# Nanobody variants against the toxin RelE

The target is the bacterial addiction module toxin RelE.

Target sequence: MPKIPVVFYRESDGTAPVLDWLDALPAKAQDKCRIKIERLYELGHELRRPEADLLRDGIYELRIGLQGMNYRILYFFHGRTAAVLAHGLVKERVVPSREIELALTRKRRFEQDPERHTYEET

Starting nanobody, numbered sequentially rather than by an antibody scheme: QLQLVESGGGLVQAGGSMRLSCAASGSSSIYLMGWHRQAPGKQRELVAAIFYRLTFYDDSVKGRFTISRDNTKNTVYLQMNSLKVEDTAVYYCARIDITSGPALYYWGQGTQVTVSS

In silico complex, binder last:
């Protein structure tokens, strides 16, 4: 099984939207998200339904269900180098287009300057 | 330039504990780092990885090994408890750089861990 590094997207100002989103979740939800992120690390491009699915334009959703809540982490691949966590949300029925567009905007920024848009603790 | 220096290896009896350290020098961060090991005649295998608050472990070490980091010392640790003879290997610290095209792995020199029965 290929292992692929998982990284967090950061904005130019250094904020990391998925990390901020995770920190605001209840502890049980954080733990469940960690487990699913571990699955993404372990399987990479091989992670499939029911745990993940392609939405469109290279944006994937990682699916985390807990106590009736449908958490989603939108992510994209940087070649075969990394999986980049771009956006977190709670889904009601479908992932709205604007959430996918936000992830796409982050993907474009990342690809233009990966070093600037990879979260790192300094 | 990135330099990774492992320390803490040696001889230990089965059931014992040992802590490995990996100091990163230069202008590097320790965000995308991990530990691999290579037993004689075997392939190098991932043991544990850390990025931010996320940690990953090979199934053979879960519950026995703990990866951690100290950003003020730019150092990543591997705490190894309940050691088994099967844990005998050269342990390598690794950092991954994803900002160039293909992922690049930077390796330390390795530190020998020998677990005696």
């Amino acid at each position: 099984m290929p292992k692929i590094p998982v990284v967090f997207y950061r904005e130019s100002d250094g904020t990391a939207p998925v990390l901020d989103w995770l920190d605001a979740l209840p502890a049980k939800a954080q733990d469940k998200c960690r487990i699913k992120i571990e699955r993404l690390y372990e399987l990479g491009h091989e992670l499939r339904r029911p745990e993940a699915d392609l939405l469109r334009d290279g944006i994937y959703e990682l699916r985390i269900g807990l106590q009736g809540m449908n958490y989603r982490i939108l992510y994209f691949f940087h070649g075969r180098t990394a999986a980049v966590l771009a956006h977190g949300l709670v889904k009601e029925r479908v992932v709205p287009s604007r959430e996918i567009e936000l992830a796409l905007t982050r993907k474009r920024r990342f690809e233009q300057d990966p070093e600037r848009h990879t979260y790192e603790e300094t | 330039q990135l330099q990774l220096v492992e320390s803490g290896g040696g001889l230990v009896q089965a059931g014992g504990s040992m802590r490995l350290s990996c100091a990163a020098s230069g202008s590097s961060s320790i965000y995308l780092m991990g530990w691999h090991r290579q037993a004689p005649g075997k392939q190098r295998e991932l043991v544990a990885a850390i990025f931010y608050r996320l940690t990953f472990y090979d199934d053979s070490v879960k519950g026995r090994f703990t990866i951690s980091r100290d950003n003020t010392k730019n150092t990543v640790y591997l705490q190894m408890n309940s050691l088994k003879v099967e844990d005998t290997a050269v342990y390598y610290c690794a950092r991954i750089d994803i900002t160039s095209g293909p992922a690049l792995y930077y390796w330390g020199q390795g530190t020998q861990v020998t677990v005696s029965s």

All structures and binding effects here are computed predictions, not measurements.

## Trial 1: F56→D, A103→Q

For the binder mutations F56→D and A103→Q, the predicted outcome is a large loss of affinity against the starting design, which remains the incumbent. F56 in CDR2 lies against target helix residues I37, E38 and Y41, while A103 in CDR3 touches target T81. The variant cannot be placed reliably. Trading a ring for a negative charge beside target E38 is probably costly, though neither mutation is isolated.

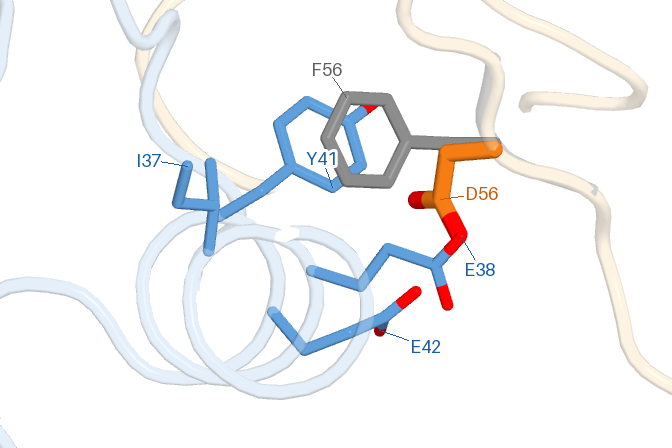
F56→D overlaid on the earlier pose, with the old side chain gray, the new one orange and target I37, E38, Y41 and E42 blue. Each close-up shows one of several predicted models, with close polar atoms joined by dashes; only those that persist from model to model count as bonds in the text.

## Trial 2: Y52→L, R95→H

Swap in Y52→L and R95→H, and the nanobody is predicted to bind far more weakly. Y52 in CDR2 sits against target L19, Y119 and E121, whereas R95 in CDR3 has no consistent partner. No dependable pose emerges. Leucine may fail to fill the ring's space, but an indirect effect of H95 is also possible.

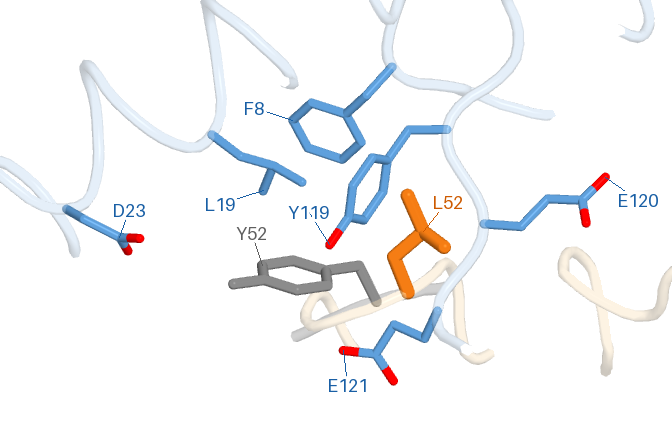
Y52→L with target F8, L19, D23, Y119 and E121.

## Trial 3: L32→Y, F56→E, T99→E

Modelled binding after L32→Y, F56→E and T99→E is far worse than the incumbent's. L32 in CDR1 meets target V7, F56 lies beside target E38, and T99 in CDR3 rests on target E115. The new contacts are uncertain, but both added glutamates replace residues that face target glutamates, which suggests charge repulsion.

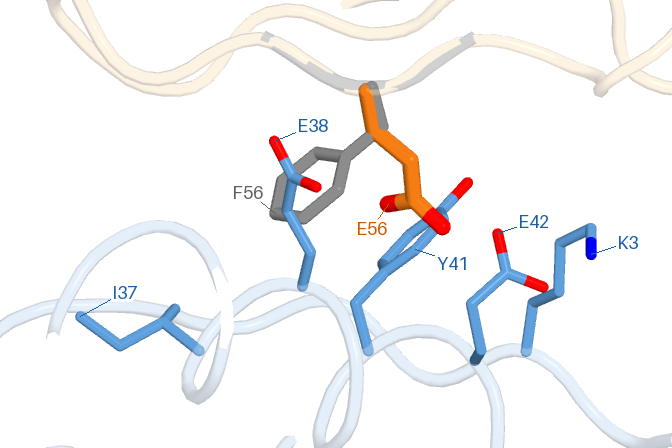
F56→E overlaid on the earlier pose, with target I37, E38, Y41 and E42.

## Trial 4: Y52→R

Compared with the incumbent, Y52→R produces much looser predicted binding. Tyrosine spans target L19 in a helix and target Y119 and E121 in a loop, while the arginine variant finds no convincing pose. Despite the acidic residues nearby, a flexible positive side chain seems a poor substitute for aromatic packing.

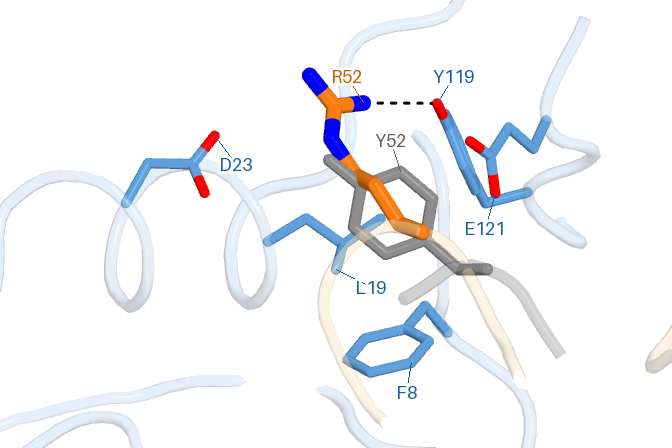
Y52→R with target F8, L19, D23, Y119 and E121.

## Trial 5: S29→R, Y31→I

With S29→R and Y31→I in CDR1, computed affinity decreases. In the incumbent, S29 hydrogen-bonds to target E120, and Y31 leans on target V7 and E120. Either interaction could be disturbed, but the variant's placement is too uncertain to tell which.

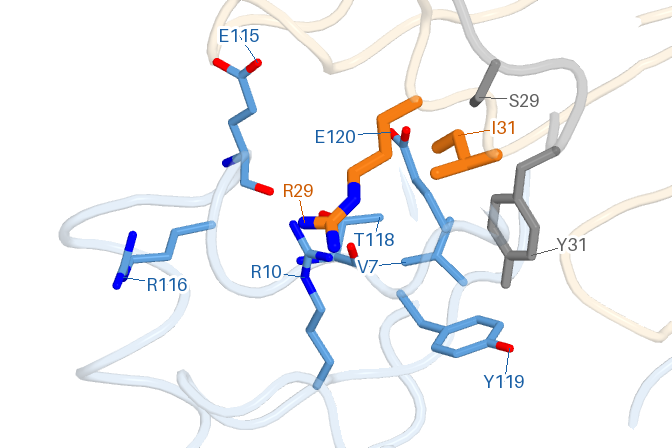
Y31→I and S29→R overlaid on the earlier pose, with target V7, R10, Y119 and E120.

## Trial 6: T99→I

Taken alone, T99→I is expected to bind less tightly than the incumbent. T99 sits against target E115, and the isoleucine's contacts are unresolved. Both side chains branch near the backbone, so the loss may reflect the missing hydroxyl or the extra bulk beside a charged surface.

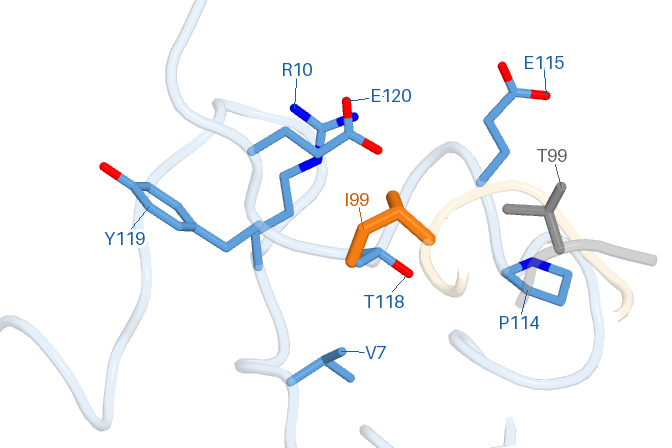
T99→I overlaid on the earlier pose, with target P114, E115 and T118.

## Trial 7: S29→N, F51→I, T99→V

For S29→N, F51→I and T99→V, the prediction is a large loss of affinity. F51 in CDR2 lies against target V6 and Y41, while S29 and T99 meet target E120 and E115 respectively. The variant has no trustworthy pose. Removing the ring at 51 is a plausible cause, although the other two mutations may contribute.

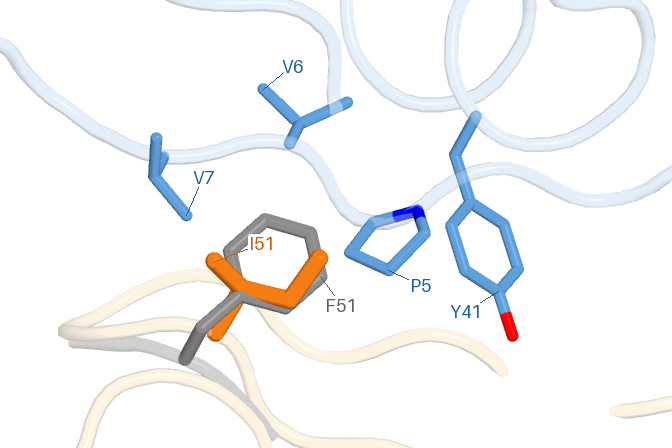
F51→I overlaid on the earlier pose, with target P5, V6, V7 and Y41.

## Trial 8: F51→Y

Swap in F51→Y and the nanobody becomes a stronger predicted binder. Where phenylalanine touches target V6 and Y41, tyrosine lies along target strand residues V6, V7 and F8 and hydrogen-bonds to the backbone of target F8 and Y119. Keeping the ring while adding these bonds probably explains the gain.

Elsewhere, binder K62 gains a salt bridge to target E42, binder S29 loses its bond to target E120, and binder L54 and F56 leave target I37. This variant becomes the incumbent.

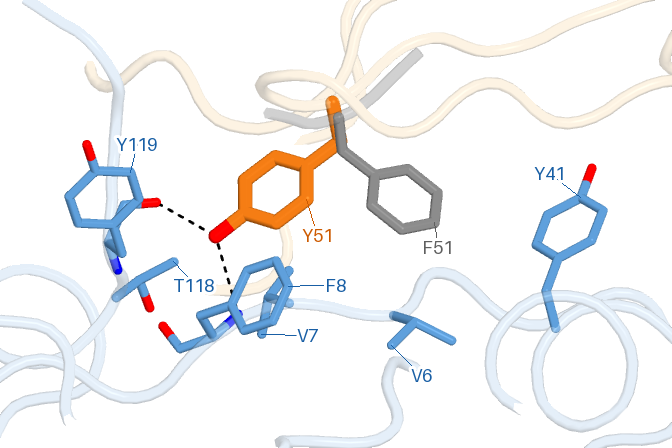
F51→Y with target V6, V7, F8, Y41 and Y119.

## Trial 9: I30→T, Y51→F

Predicted binding after I30→T and Y51→F is worse than the incumbent's. Position 30 in CDR1 makes no lasting target contact in either form. F51 settles against target P5 and Y41 and gives up tyrosine's backbone hydrogen bonds, the likelier cost given trial 8. Y51 stays.

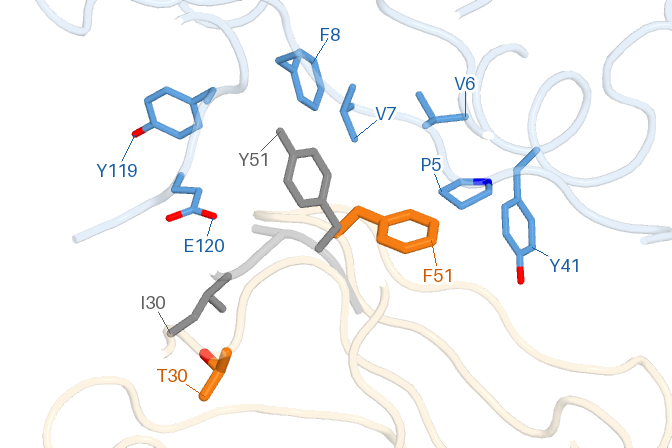
Y51→F and I30→T with target P5, V6, F8, Y41 and Y119.

## Trial 10: S100→I

Relative to the incumbent, S100→I in CDR3 produces looser modelled binding. Neither side chain consistently reaches the target. Binder I96 gains contact with target P5, while binder K62 loses its salt bridge to target E42. Local contacts do not explain the result, so the effect may be indirect.

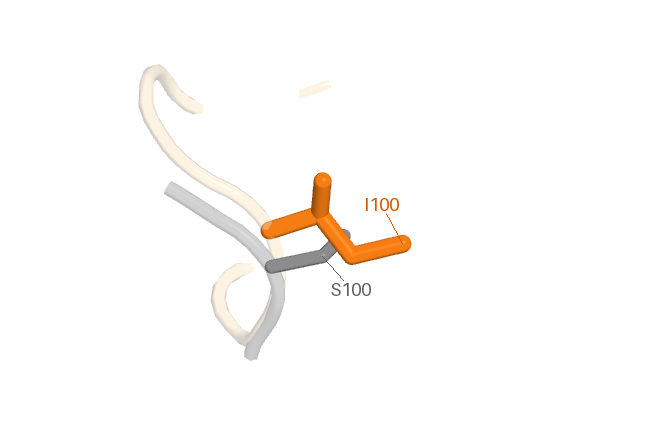
S100→I, with no target residue near enough to draw.

## Trial 11: Y31→K, Y52→R

With Y31→K and Y52→R, computed affinity falls sharply. Y31 has no regular partner in this incumbent, but Y52 still rests on target L19, Y119 and E121. The variant's binding geometry is unresolved. Y52→R alone causes a large predicted loss in trial 4 and could suffice here too.

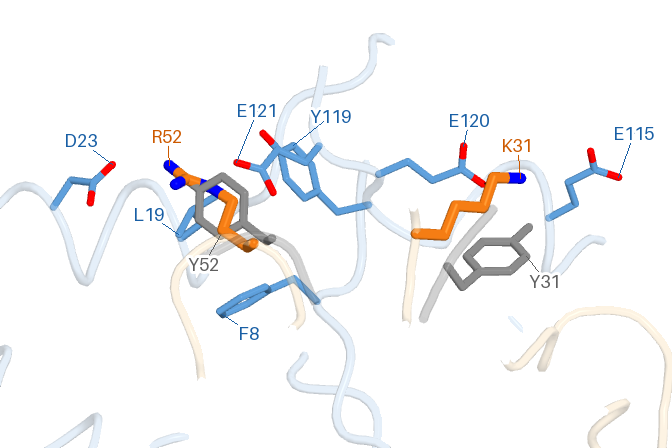
Y52→R and Y31→K with target L19, D23, Y119, E120 and E121.

## Trial 12: R53→K, D97→K

Taken together, R53→K and D97→K are expected to tighten binding, and both enter the incumbent. In CDR2, R53's salt bridge to target D23 gives way to a lysine near the like-charged target R34. In CDR3, D97 has no stable contact, whereas K97 lies against target E115 and forms a salt bridge with it. That pairing looks the more helpful, though neither mutation is tested alone.

Binder Y52 also gains a hydrogen bond to target D23 while leaving target Y119. Binder T99 gains a backbone hydrogen bond to target H78, and binder I98 eases off target T81 and A82.

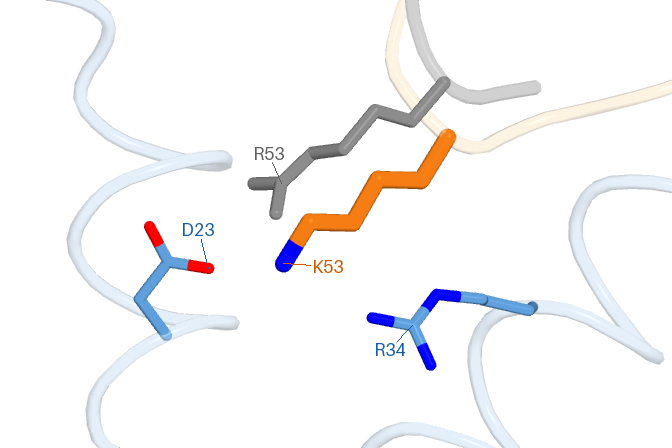
R53→K with target D23 and R34.

## Trial 13: Y51→R, I98→R

For Y51→R and I98→R, the predicted outcome is a steep loss of affinity. Y51 lies along the target strand from V6 to F8, and I98 in CDR3 grazes a patch including target V7, A82 and F110. The variant cannot be positioned with confidence. Both mutations bring charge to largely nonpolar surroundings, which is probably unfavorable.

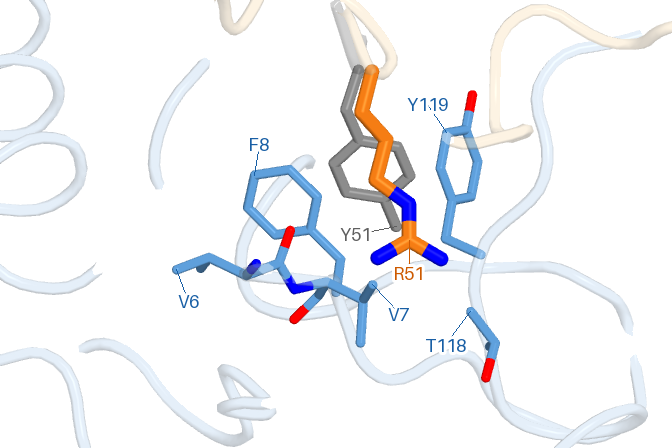
Y51→R overlaid on the earlier pose, with target V6, V7, F8, T118 and Y119.

## Trial 14: S29→I, R95→I

Swap in S29→I and R95→I, and the nanobody is predicted to bind much like the incumbent, which stays. S29, again hydrogen-bonded to target E120 in the incumbent, becomes an isoleucine resting against that residue. R95 only brushes target E120, and I95 has no persistent contact. Either both effects are small or they offset each other.

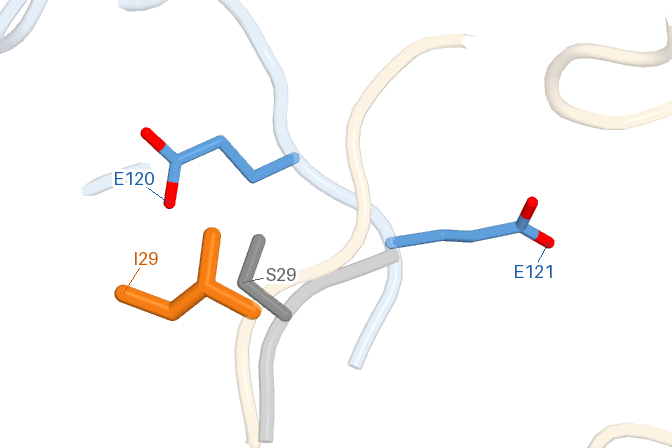
S29→I with target E120 and E121.

## Trial 15: Y51→L, I98→K

Modelled binding after Y51→L and I98→K is far worse than the incumbent's. No reliable pose is available, but leucine lacks the ring and hydroxyl that engage the target strand, and lysine would put charge near target A82 and F110. As in trial 13, the two effects cannot be separated.

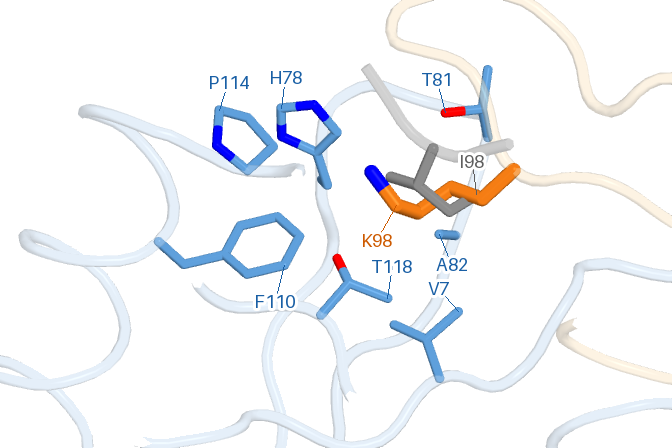
I98→K with target V7, H78, T81, A82 and F110.

## Trial 16: Y51→F, P102→G

Compared with the incumbent, Y51→F with P102→G produces tighter predicted binding, and both carry forward. F51 gives up the backbone hydrogen bonds and sits against target V6 and Y41. Position 102 in CDR3 skims target T81 before and after. Binder F56 gains contact with target K3 and E42, and binder I96 with target P5.

Since trials 8 and 9 favor tyrosine, the preference at 51 may depend on context, or glycine's flexibility may let CDR3 settle well enough to outweigh the lost bonds.

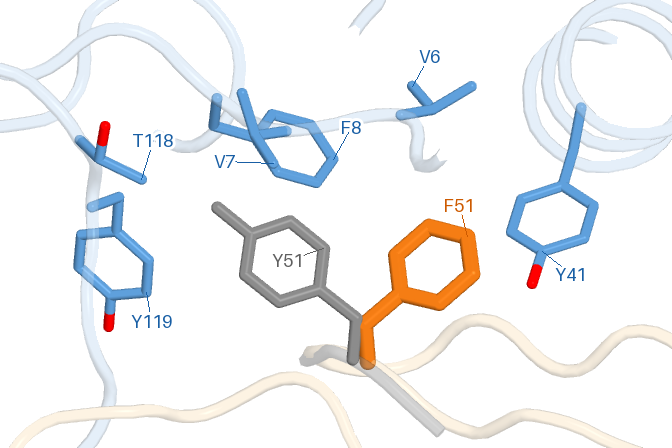
Y51→F with target V6, V7, F8, Y41 and Y119.

## Trial 17: K53→R, F56→V, S100→I

With K53→R, F56→V and S100→I, computed affinity increases, giving a new incumbent. K53 by now forms a salt bridge with target D23, which arginine preserves. V56 keeps the contact with target Y41 but not those with target K3 and E42. Position 100 touches target P114 as either residue, so isoleucine has a nonpolar partner that it lacks in trial 10.

Binder K62 regains its salt bridge to target E42, and binder D59 no longer sits close to that like charge. Binder I98 trades target V7 for H78 and A82. No single mutation can be credited.

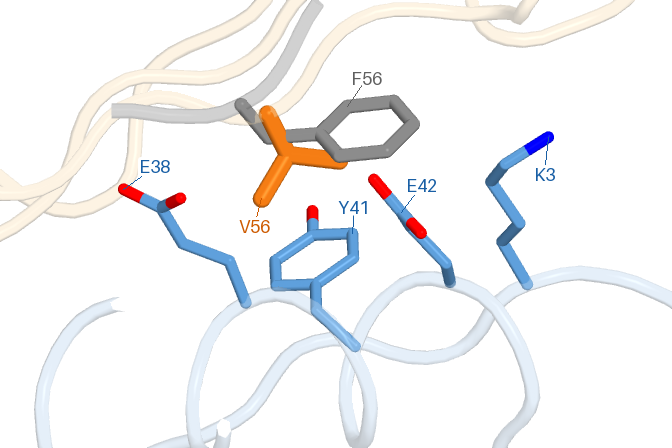
F56→V with target K3, E38, Y41 and E42.

## Trial 18: Y52→V

Taken alone, Y52→V is expected to bind less tightly than the incumbent. Valine keeps contact with target F8 and L19 and adds Y119 and E121, but loses the hydrogen bond to target D23. Salt bridges from binder D58, K62 and R95 to target K3, E42 and E120 respectively also disappear. New packing by binder Y31 and R53 apparently does not compensate.

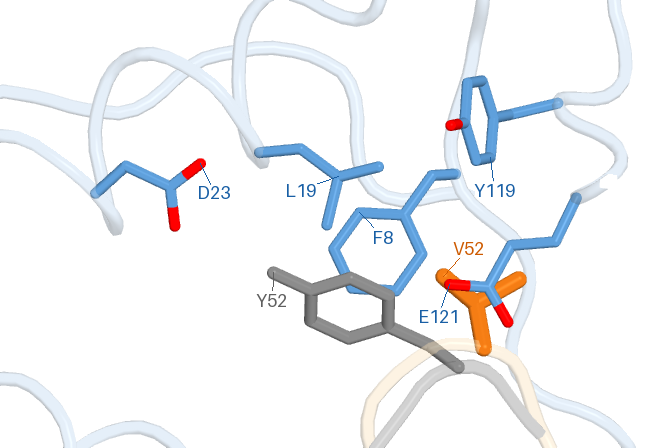
Y52→V with target F8, L19, D23, Y119 and E121.

## Best design and what the predictions favor

The trial 17 variant is best overall, with far better predicted binding than the start and a confidently modelled interface. It carries F56→V, D97→K, S100→I and P102→G, with positions 51 and 53 back at their starting residues.

Final sequence: QLQLVESGGGLVQAGGSMRLSCAASGSSSIYLMGWHRQAPGKQRELVAAIFYRLTVYDDSVKGRFTISRDNTKNTVYLQMNSLKVEDTAVYYCARIKITIGGALYYWGQGTQVTVSS

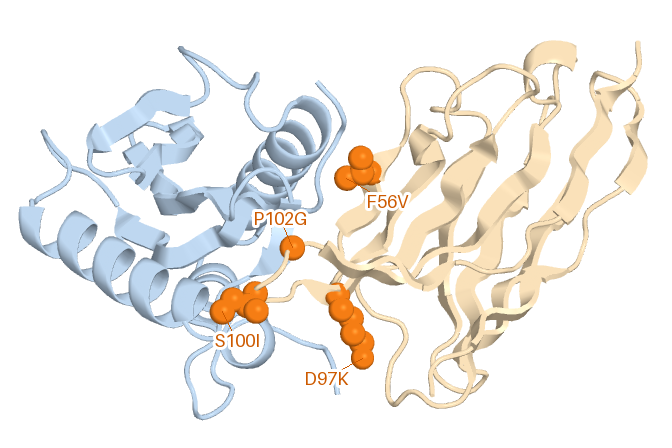
The final complex, with the target pale blue, the binder pale orange and side chains that differ from the start as orange spheres.

The predictions favor two aromatic residues in the binder's CDR2. Position 51 takes phenylalanine or tyrosine, with the final F51 against target V6, F8, I37 and Y41. Position 52 prefers tyrosine, which covers target F8 and L19 and hydrogen-bonds to target D23. Nonpolar L54 and V56 line the neighboring target helix. In CDR3, the favored arrangement has I98 against target H78, A82 and F110, a small polar T99 at target E115, and I100 at target P114. K97, I100 and G102 are supported only in combination with other mutations.

Around this core, the models pair binder R53, K62, R69 and R95 with target D23, E42, E121 and E120 respectively, and binder D58 with target K3. Single mutations argue against arginine or valine at binder position 52 and isoleucine at 99. Combined mutations argue, less decisively, against nonaromatic residues at 51, acidic residues at 56 or 99, and positive charge at 98.